# Fitting a nanobody to an archaeal DUF424 protein

How does a binder grip a surface where exposed backbone, hydrophobic side chains and acidic loops lie side by side? Polar groups need partners to replace the water they lose, while nonpolar groups need a close fit. This site on an archaeal DUF424 domain-containing protein poses both problems.

Target sequence: MIYVKIHDTDEGTIIAMCDESLIGKVLEEGDLVIDLKDYSDFYVGDLVDPESIELPEHQKFNSANIVGKEAVETAIRQNLIKAENINKVMDVPYAHAYWMNPE

Starting nanobody: QVQLQESGGGLVQPGGSLRLSCAASGFKFINIAMSWVRQAPGEGREWVSDISQGGPIMYYADSVKGRFTIARDNVKNTLYLLMDSLKSDDTAVYYCARIDYDPDTGREYYYWGQGTQVTVSS

Folding the sequences together gives this model.
């Protein structure tokens, strides 16, 4: 199961996705911290089955912030992100894609 | 227009703590990655810490990792730097900055605050 939350603001739309099992954890490696405890509200929205969810196309979003194996695999499968956007922290895959306005 | 106003600096003893604040206005704060950068007397600017859009992803320079904590309050549009175990080497002007991404370089600091002085001396 994965969490999906869409942050729709005047300056843009962010999709946030996270594996349910990672909520409440802090991932830390080298100079990087991913805090899913204090910032869990950024991800905690709809709890969905990764095999049945249908995601909007990436053109609907200004950025995507995705943490966890199931969330990342779902986003790749649905063409939200590409494999080249994936990094790891403590062997947990994550992706942070940012689509800049060309203006 | 974009405005960044730092505060919370001051004089502290080694081993002490401070909390810096940066009030942001003129843009959708939650959508923008933010940074702290410092400049010691006679030196160039040194990167301290970054925080992602929304807040969940944070990066720290080796010199501050484990002592400093970056945080943001997206309701109050405020960026924080919680500094613990301060050393004389932390003496600097601390600047709040917003990060905009350049597709050629991947990152560029776009707007800077005016800075707040932190002085660590016995």
């Amino acid at each position: 199961m994965i969490y999906v939350k869409i942050h729709d603001t005047d300056e843009g739309t962010i999709i946030a996705m996270c594996d349910e099992s990672l909520i409440g954890k802090v991932l830390e490696e080298g100079d990087l911290v991913i805090d899913l405890k204090d910032y869990s509200d950024f991800y905690v929205g709809d709890l969905v089955d990764p095999e049945s969810i249908e995601l909007p196309e990436h053109q609907k979003f200004n950025s995507a912030n995705i943490v966890g194996k199931e969330a990342v695999e779902t986003a790749i499968r649905q063409n939200l992100i590409k494999a080249e956007n994936i990094n790891k922290v403590m062997d947990v895959p994550y992706a942070h894609a940012y689509w800049m306005n060309p203006e | 227009q974009v405005q960044l106003q730092e505060s919370g600096g001051g004089l502290v003893q080694p081993g002490g703590s401070l909390r810096l604040s940066c009030a942001a206005s003129g843009f959708k704060f939650i959508n923008i990655a933010m940074s702290w950068v410092r400049q010691a007397p006679g030196e160039g600017r040194e990167w301290v810490s970054d925080i992602s859009q929304g807040g969940p992803i944070m990066y720290y320079a080796d010199s501050v990792k484990g002592r400093f904590t970056i945080a943001r309050d997206n309701v109050k549009n405020t960026l924080y730097l919680l500094m613990d175990s301060l050393k004389s080497d932390d003496t600097a002007v601390y600047y709040c900055a917003r990060i905009d991404y350049d597709p050629d370089t991947g990152r560029e600091y776009y707007y800077w605050g005016q800075g707040t002085q932190v002085t660590v001396s016995s």

Every structure and binding verdict here comes from computation, not experiment. Numbering is sequential along each chain and follows no antibody scheme.

At the start, the binder's Pro56, Met58 and Tyr60 form backbone hydrogen bonds with the target's Asp35, Val33 and Asp31, respectively. CDR1 meets target Thr9 and Glu11, and CDR3 rests on target Tyr98 and Met100. Each variant is compared with the baseline, the best design so far.

## Tyr59Phe

Is binding lost with Tyr59Phe? No, it is predicted to be preserved. Either ring at this CDR2 position lies against target Leu32, suggesting that the tyrosine hydroxyl adds little in this setting. The baseline keeps Tyr59.

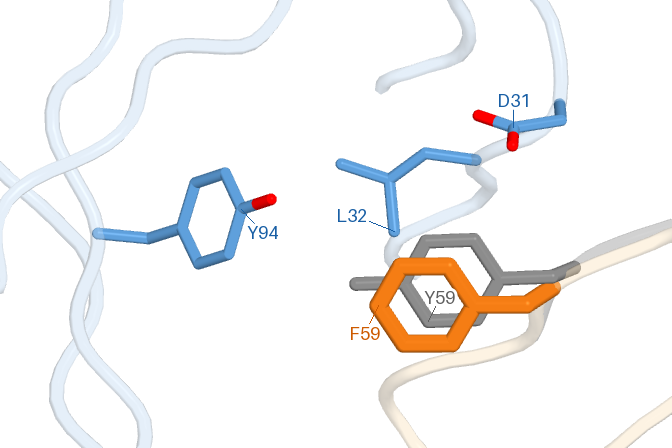
Tyr59Phe beside target Leu32 and Tyr94, with the old side chain gray, the new one orange and target residues blue. Dashes in these pictures mark polar contacts in a single prediction; the text goes by what most predictions agree on, which may be fewer bonds.

## Ile57Arg

Ile57Arg: keep or toss, binding-wise? Toss; predicted binding worsens. Ile57 in CDR2 nestles against target Ile34 and His96, whereas the arginine variant cannot be placed reliably. A long, charged side chain probably suits this largely nonpolar spot poorly.

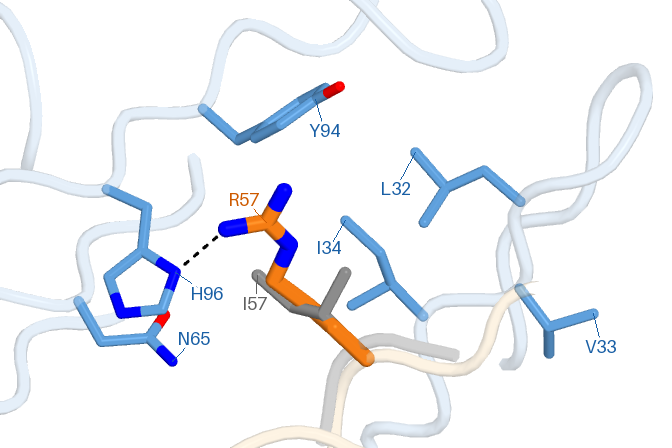
Ile57Arg near target Ile34, Tyr94 and His96.

## Gly55Leu

Does Gly55Leu weaken or strengthen this binder's grip on the target? It greatly weakens the predicted grip. Gly55 in CDR2 only grazes target Tyr39, and leucine leaves the binding arrangement uncertain. Glycine may matter here because it takes little room and permits unusual backbone angles.

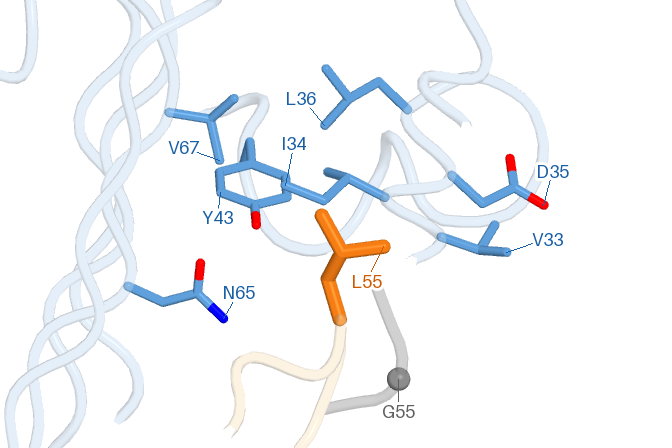
Gly55Leu among target Ile34, Leu36, Tyr43 and Asn65.

## Gly55Pro

Would Gly55Pro disrupt binding to the target? Yes, modelled binding is severely disrupted. Glycine's faint contact with target Tyr39 gives way to an unreliable placement. Leucine and proline both add bulk and restrict the backbone, so the results together suggest that this turn needs glycine's small size or flexibility. Gly55 stays.

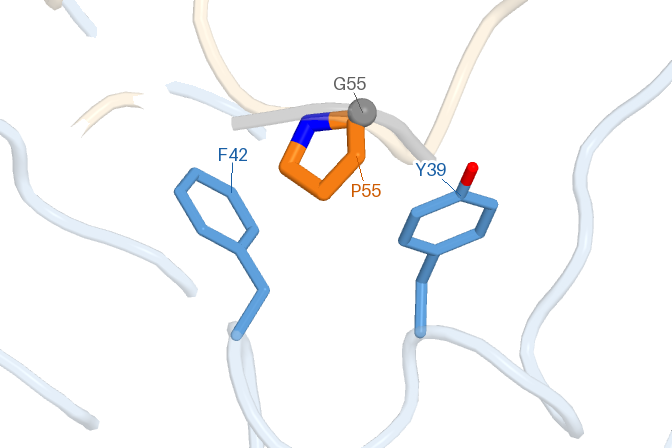
Gly55Pro beside target Tyr39 and Phe42.

## Ser52Pro

Suppose Ser52Pro were present. Would the nanobody become a poorer binder? Yes, a far poorer one is predicted. Ser52 in CDR2 lightly brushes target Asn65 and His96, and no dependable complex emerges with proline. Losing the hydroxyl and backbone NH while stiffening the chain may distort the loop, so serine remains.

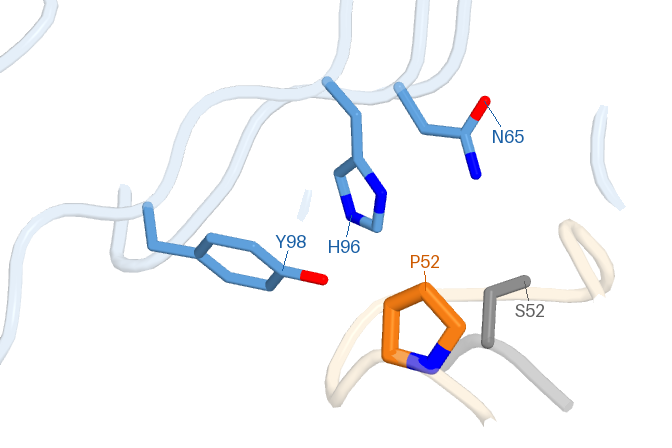
Ser52Pro near target Asn65, His96 and Tyr98.

## Ser52Ile

Should Ser52Ile go into the affinity-maturation round? No; it seems to undermine predicted binding, though less than proline does. Its contacts are likewise uncertain. Isoleucine retains the backbone NH, so the shared problem may be replacing a small, polar side chain beside target Asn65 and His96.

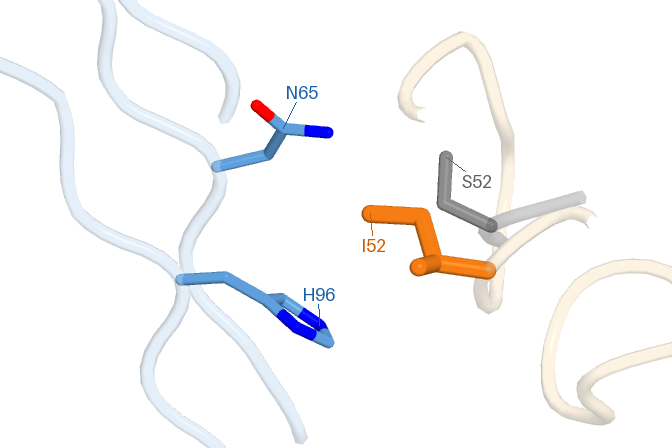
Ser52Ile beside target Asn65 and His96.

## Pro56Leu

Is binding lost with Pro56Leu? Yes, predicted binding declines sharply. Pro56 in CDR2 pairs its backbone with that of target Asp35 and sets its ring against target Tyr39, Phe42 and Tyr43. The leucine variant has no trustworthy placement, perhaps because its longer side chain crowds these aromatic residues. The baseline is unchanged.

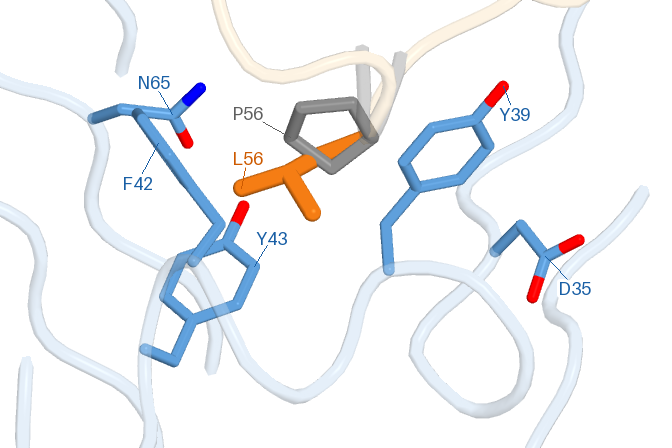
Pro56Leu laid onto the earlier design's pose, near target Asp35, Tyr39, Phe42 and Tyr43.

## Lys28Phe

Lys28Phe: keep or toss, binding-wise? Either; computed binding is about the same. Lys28 in CDR1 touches target Glu11, while phenylalanine spreads across target Thr9, Asp10 and Glu11. The broader contact may be offset by losing a positive charge beside an acidic loop. This variant does not replace the baseline.

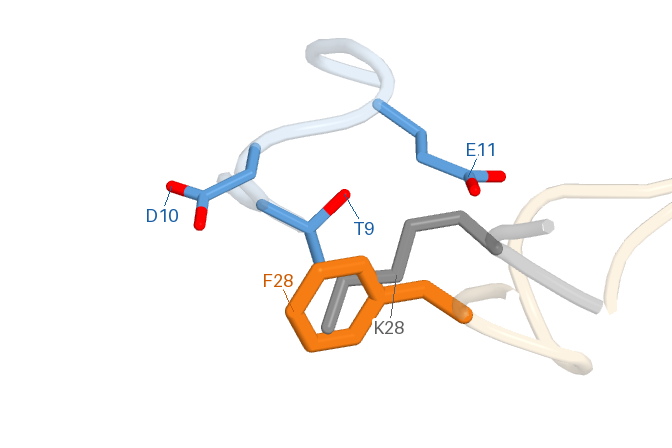
Lys28Phe beside target Thr9, Asp10 and Glu11.

## Tyr59Arg

Does Tyr59Arg weaken or strengthen the grip? Neither; the modelled grip is essentially unchanged. Arginine leans on target Leu32 as tyrosine does, plausibly through its hydrocarbon stem. Elsewhere, binder Gln53 loses its packing against target Tyr98. Position 59 appears tolerant, and the baseline retains tyrosine.

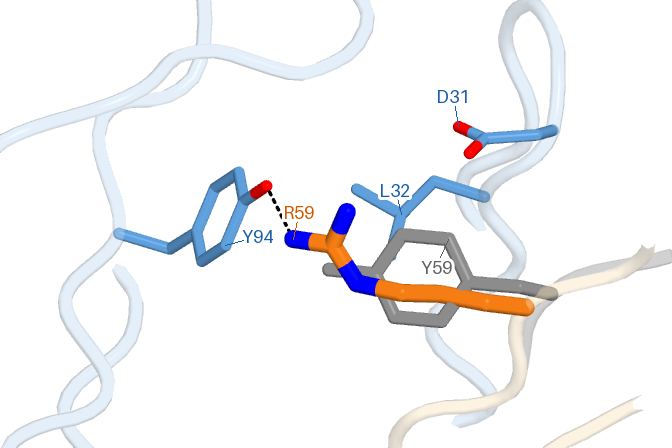
Tyr59Arg near target Asp31, Leu32 and Tyr94.

## Gly54Leu

Would Gly54Leu disrupt binding? Yes, a large loss is predicted. Gly54 in CDR2 skims target Tyr39 and Phe42, but with leucine the nanobody finds no convincing position. As at Gly55, space or backbone freedom probably matters more than direct contact. Glycine is retained.

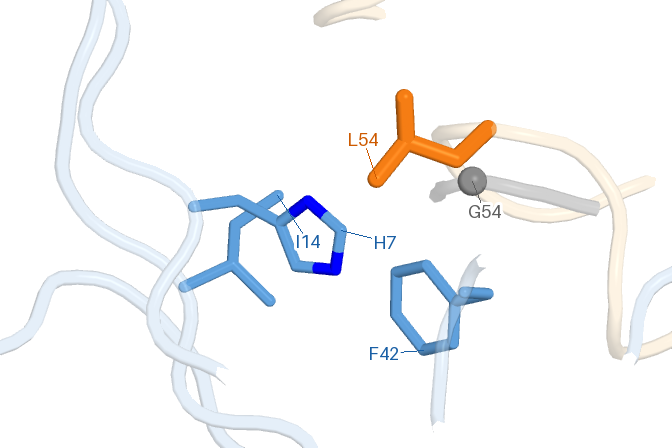
Gly54Leu near target His7, Ile14 and Phe42.

## Ile32Tyr

Suppose Ile32Tyr were present. Would the nanobody become a poorer binder? No, it is predicted to be a better one. Ile32 in CDR1 has no consistent target contact, whereas tyrosine rests against target Glu11 and hydrogen-bonds to it. Neighbouring binder Asn31 also gains packing against Glu11 and a hydrogen bond to the backbone of target Gly12.

Tyrosine's reach and polar tip seem to suit this acidic loop and may help seat the rest of CDR1. This variant becomes the baseline.

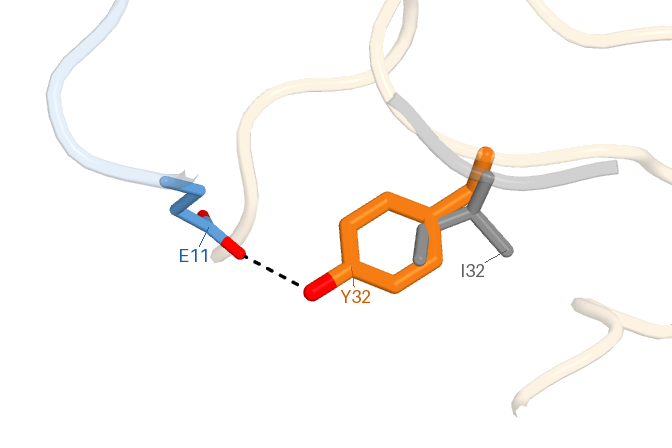
Ile32Tyr beside target Glu11.

## Lys28Phe with Tyr32 present

Should Lys28Phe go into the affinity-maturation round on this baseline? Yes; it seems to boost predicted binding. Here Lys28 already lies against target Asp10 and Glu11, with its backbone hydrogen-bonded to Glu11. Phenylalanine preserves these interactions and adds target Thr9, while binder Arg72 loses packing against target Tyr39.

The ring touches the same residues in the earlier, neutral variant, so its contacts alone do not explain the difference. Tyr32 may position the loop so that the ring becomes useful. The baseline now carries Ile32Tyr + Lys28Phe.

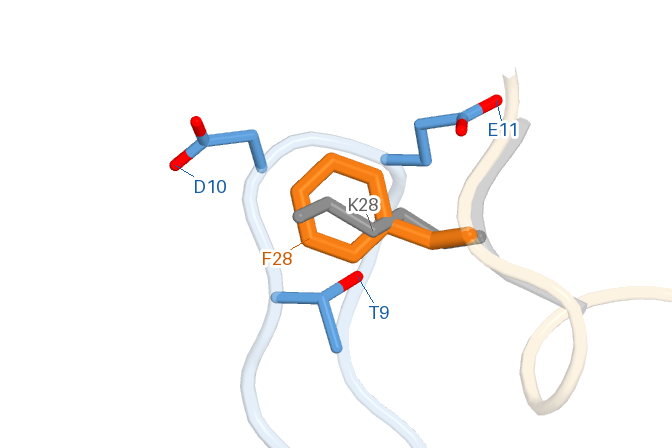
Lys28Phe with target Thr9, Asp10 and Glu11.

## Asn31Ala

Is binding lost with Asn31Ala? Yes, computed binding falls steeply. Asn31 in CDR1 hydrogen-bonds to target Thr9 and the Gly12 backbone, and fits against Thr9 and Glu11. Alanine makes only glancing contact with target Ile14, and binder Ile30 also loses its packing against target His7.

A methyl group cannot reproduce an amide's hydrogen bonds, which probably anchor this part of CDR1. Asn31 stays.

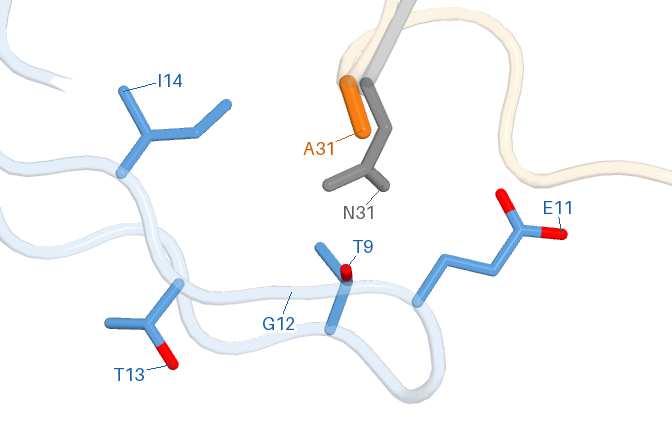
Asn31Ala among target Thr9, Glu11, Gly12 and Ile14.

## Pro56Ala

Pro56Ala: keep or toss, binding-wise? Keep; predicted binding improves. Alanine retains the backbone hydrogen bond with target Asp35 and the contact with Tyr43, but gives up Phe42. Further along CDR2, binder Tyr59 gains a hydrogen bond to target Tyr94, while binder Met58 stops packing against target Asp35.

Given leucine's poor showing, this position seems to need compactness more than a proline ring. Alanine may also let the adjoining strand settle differently. The substitution joins the baseline.

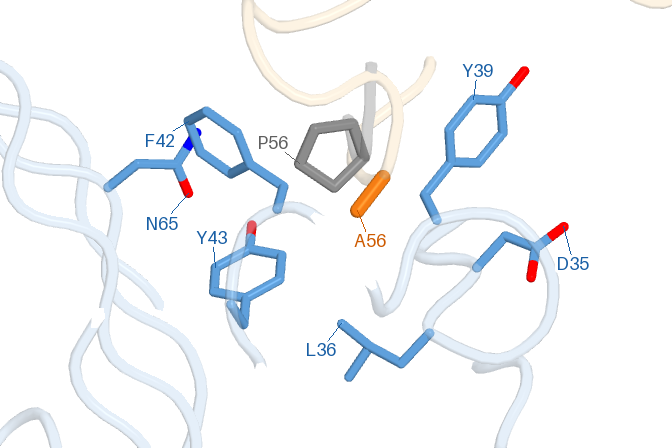
Pro56Ala near target Asp35, Phe42 and Tyr43.

## Tyr101Phe

Does Tyr101Phe weaken or strengthen the grip? Neither; the expected grip is much the same. Both rings at this CDR3 position rest against target Tyr98, suggesting that the contact does not depend on the hydroxyl. The baseline keeps Tyr101.

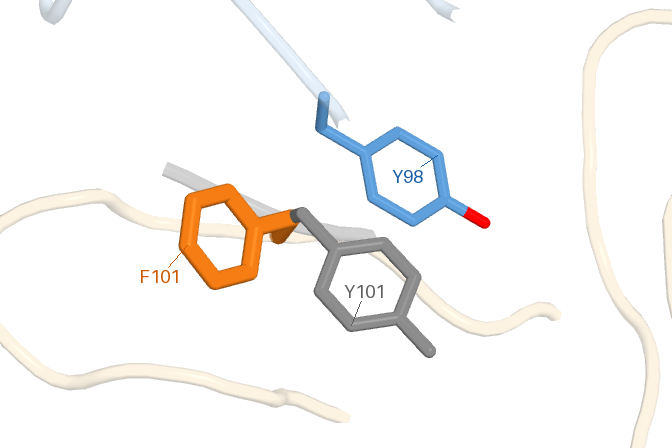
Tyr101Phe beside target Tyr98.

## Gly54Leu with Phe28, Tyr32 and Ala56 present

Would Gly54Leu disrupt binding on this baseline? Yes, predicted binding again suffers badly. Glycine still just brushes target Tyr39 and Phe42, and the leucine variant's placement remains unresolved. The same result in both settings points to a local limit on size or backbone shape, so Gly54 stays.

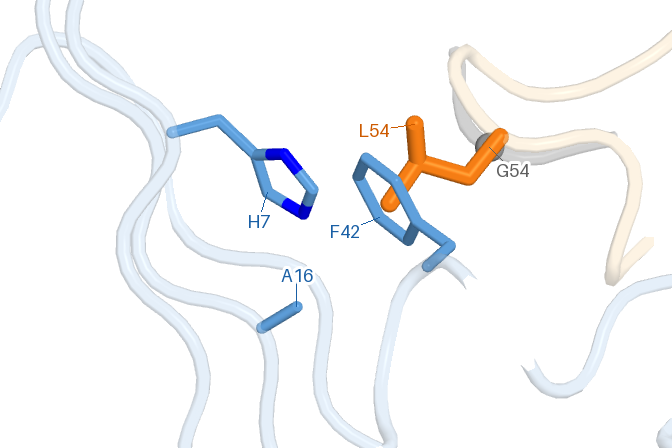
Gly54Leu laid onto the earlier design's pose, near target His7, Ala16 and Phe42.

## What this target wants from a binder

The best design carries Lys28Phe + Ile32Tyr + Pro56Ala. It is predicted to bind far better than the start, and its interface is modelled with confidence.

Final sequence: QVQLQESGGGLVQPGGSLRLSCAASGFFFINYAMSWVRQAPGEGREWVSDISQGGAIMYYADSVKGRFTIARDNVKNTLYLLMDSLKSDDTAVYYCARIDYDPDTGREYYYWGQGTQVTVSS

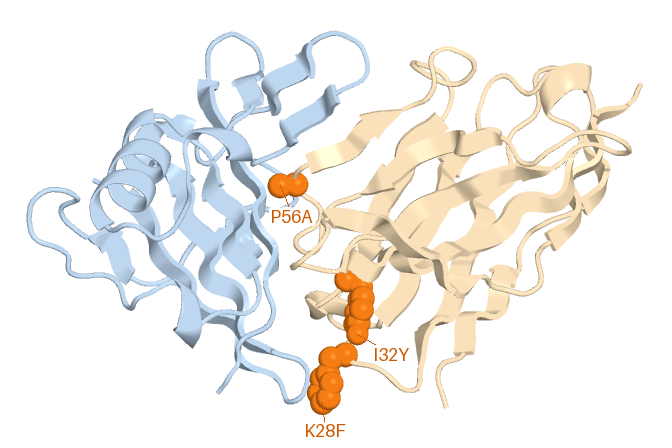
The whole final complex, with the target pale blue, the binder pale orange and side chains that differ from the start as orange spheres.

Against the target's Thr9 to Gly12 stretch, the predictions favor a CDR1 that combines aromatic surface with hydrogen bonding: an amide at binder position 31, tyrosine at 32 and, with that tyrosine present, phenylalanine at 28.

In CDR2 they favor compact residues, namely Ser52, Gly54, Gly55 and Ala56, followed by hydrophobic Ile57. Binder positions 56, 58 and 60 pair with the target's backbone. Binder Lys65 adds a salt bridge to target Glu28, although no variant tests its importance.

Binder position 101 accepts tyrosine or phenylalanine. Position 59 accepts phenylalanine or arginine in the starting design, but that tolerance may not persist once Tyr59 hydrogen-bonds to target Tyr94.

The predictions argue against leucine at binder positions 54 to 56, proline at 52 or 55, isoleucine at 52, arginine at 57 and removal of the Asn31 amide.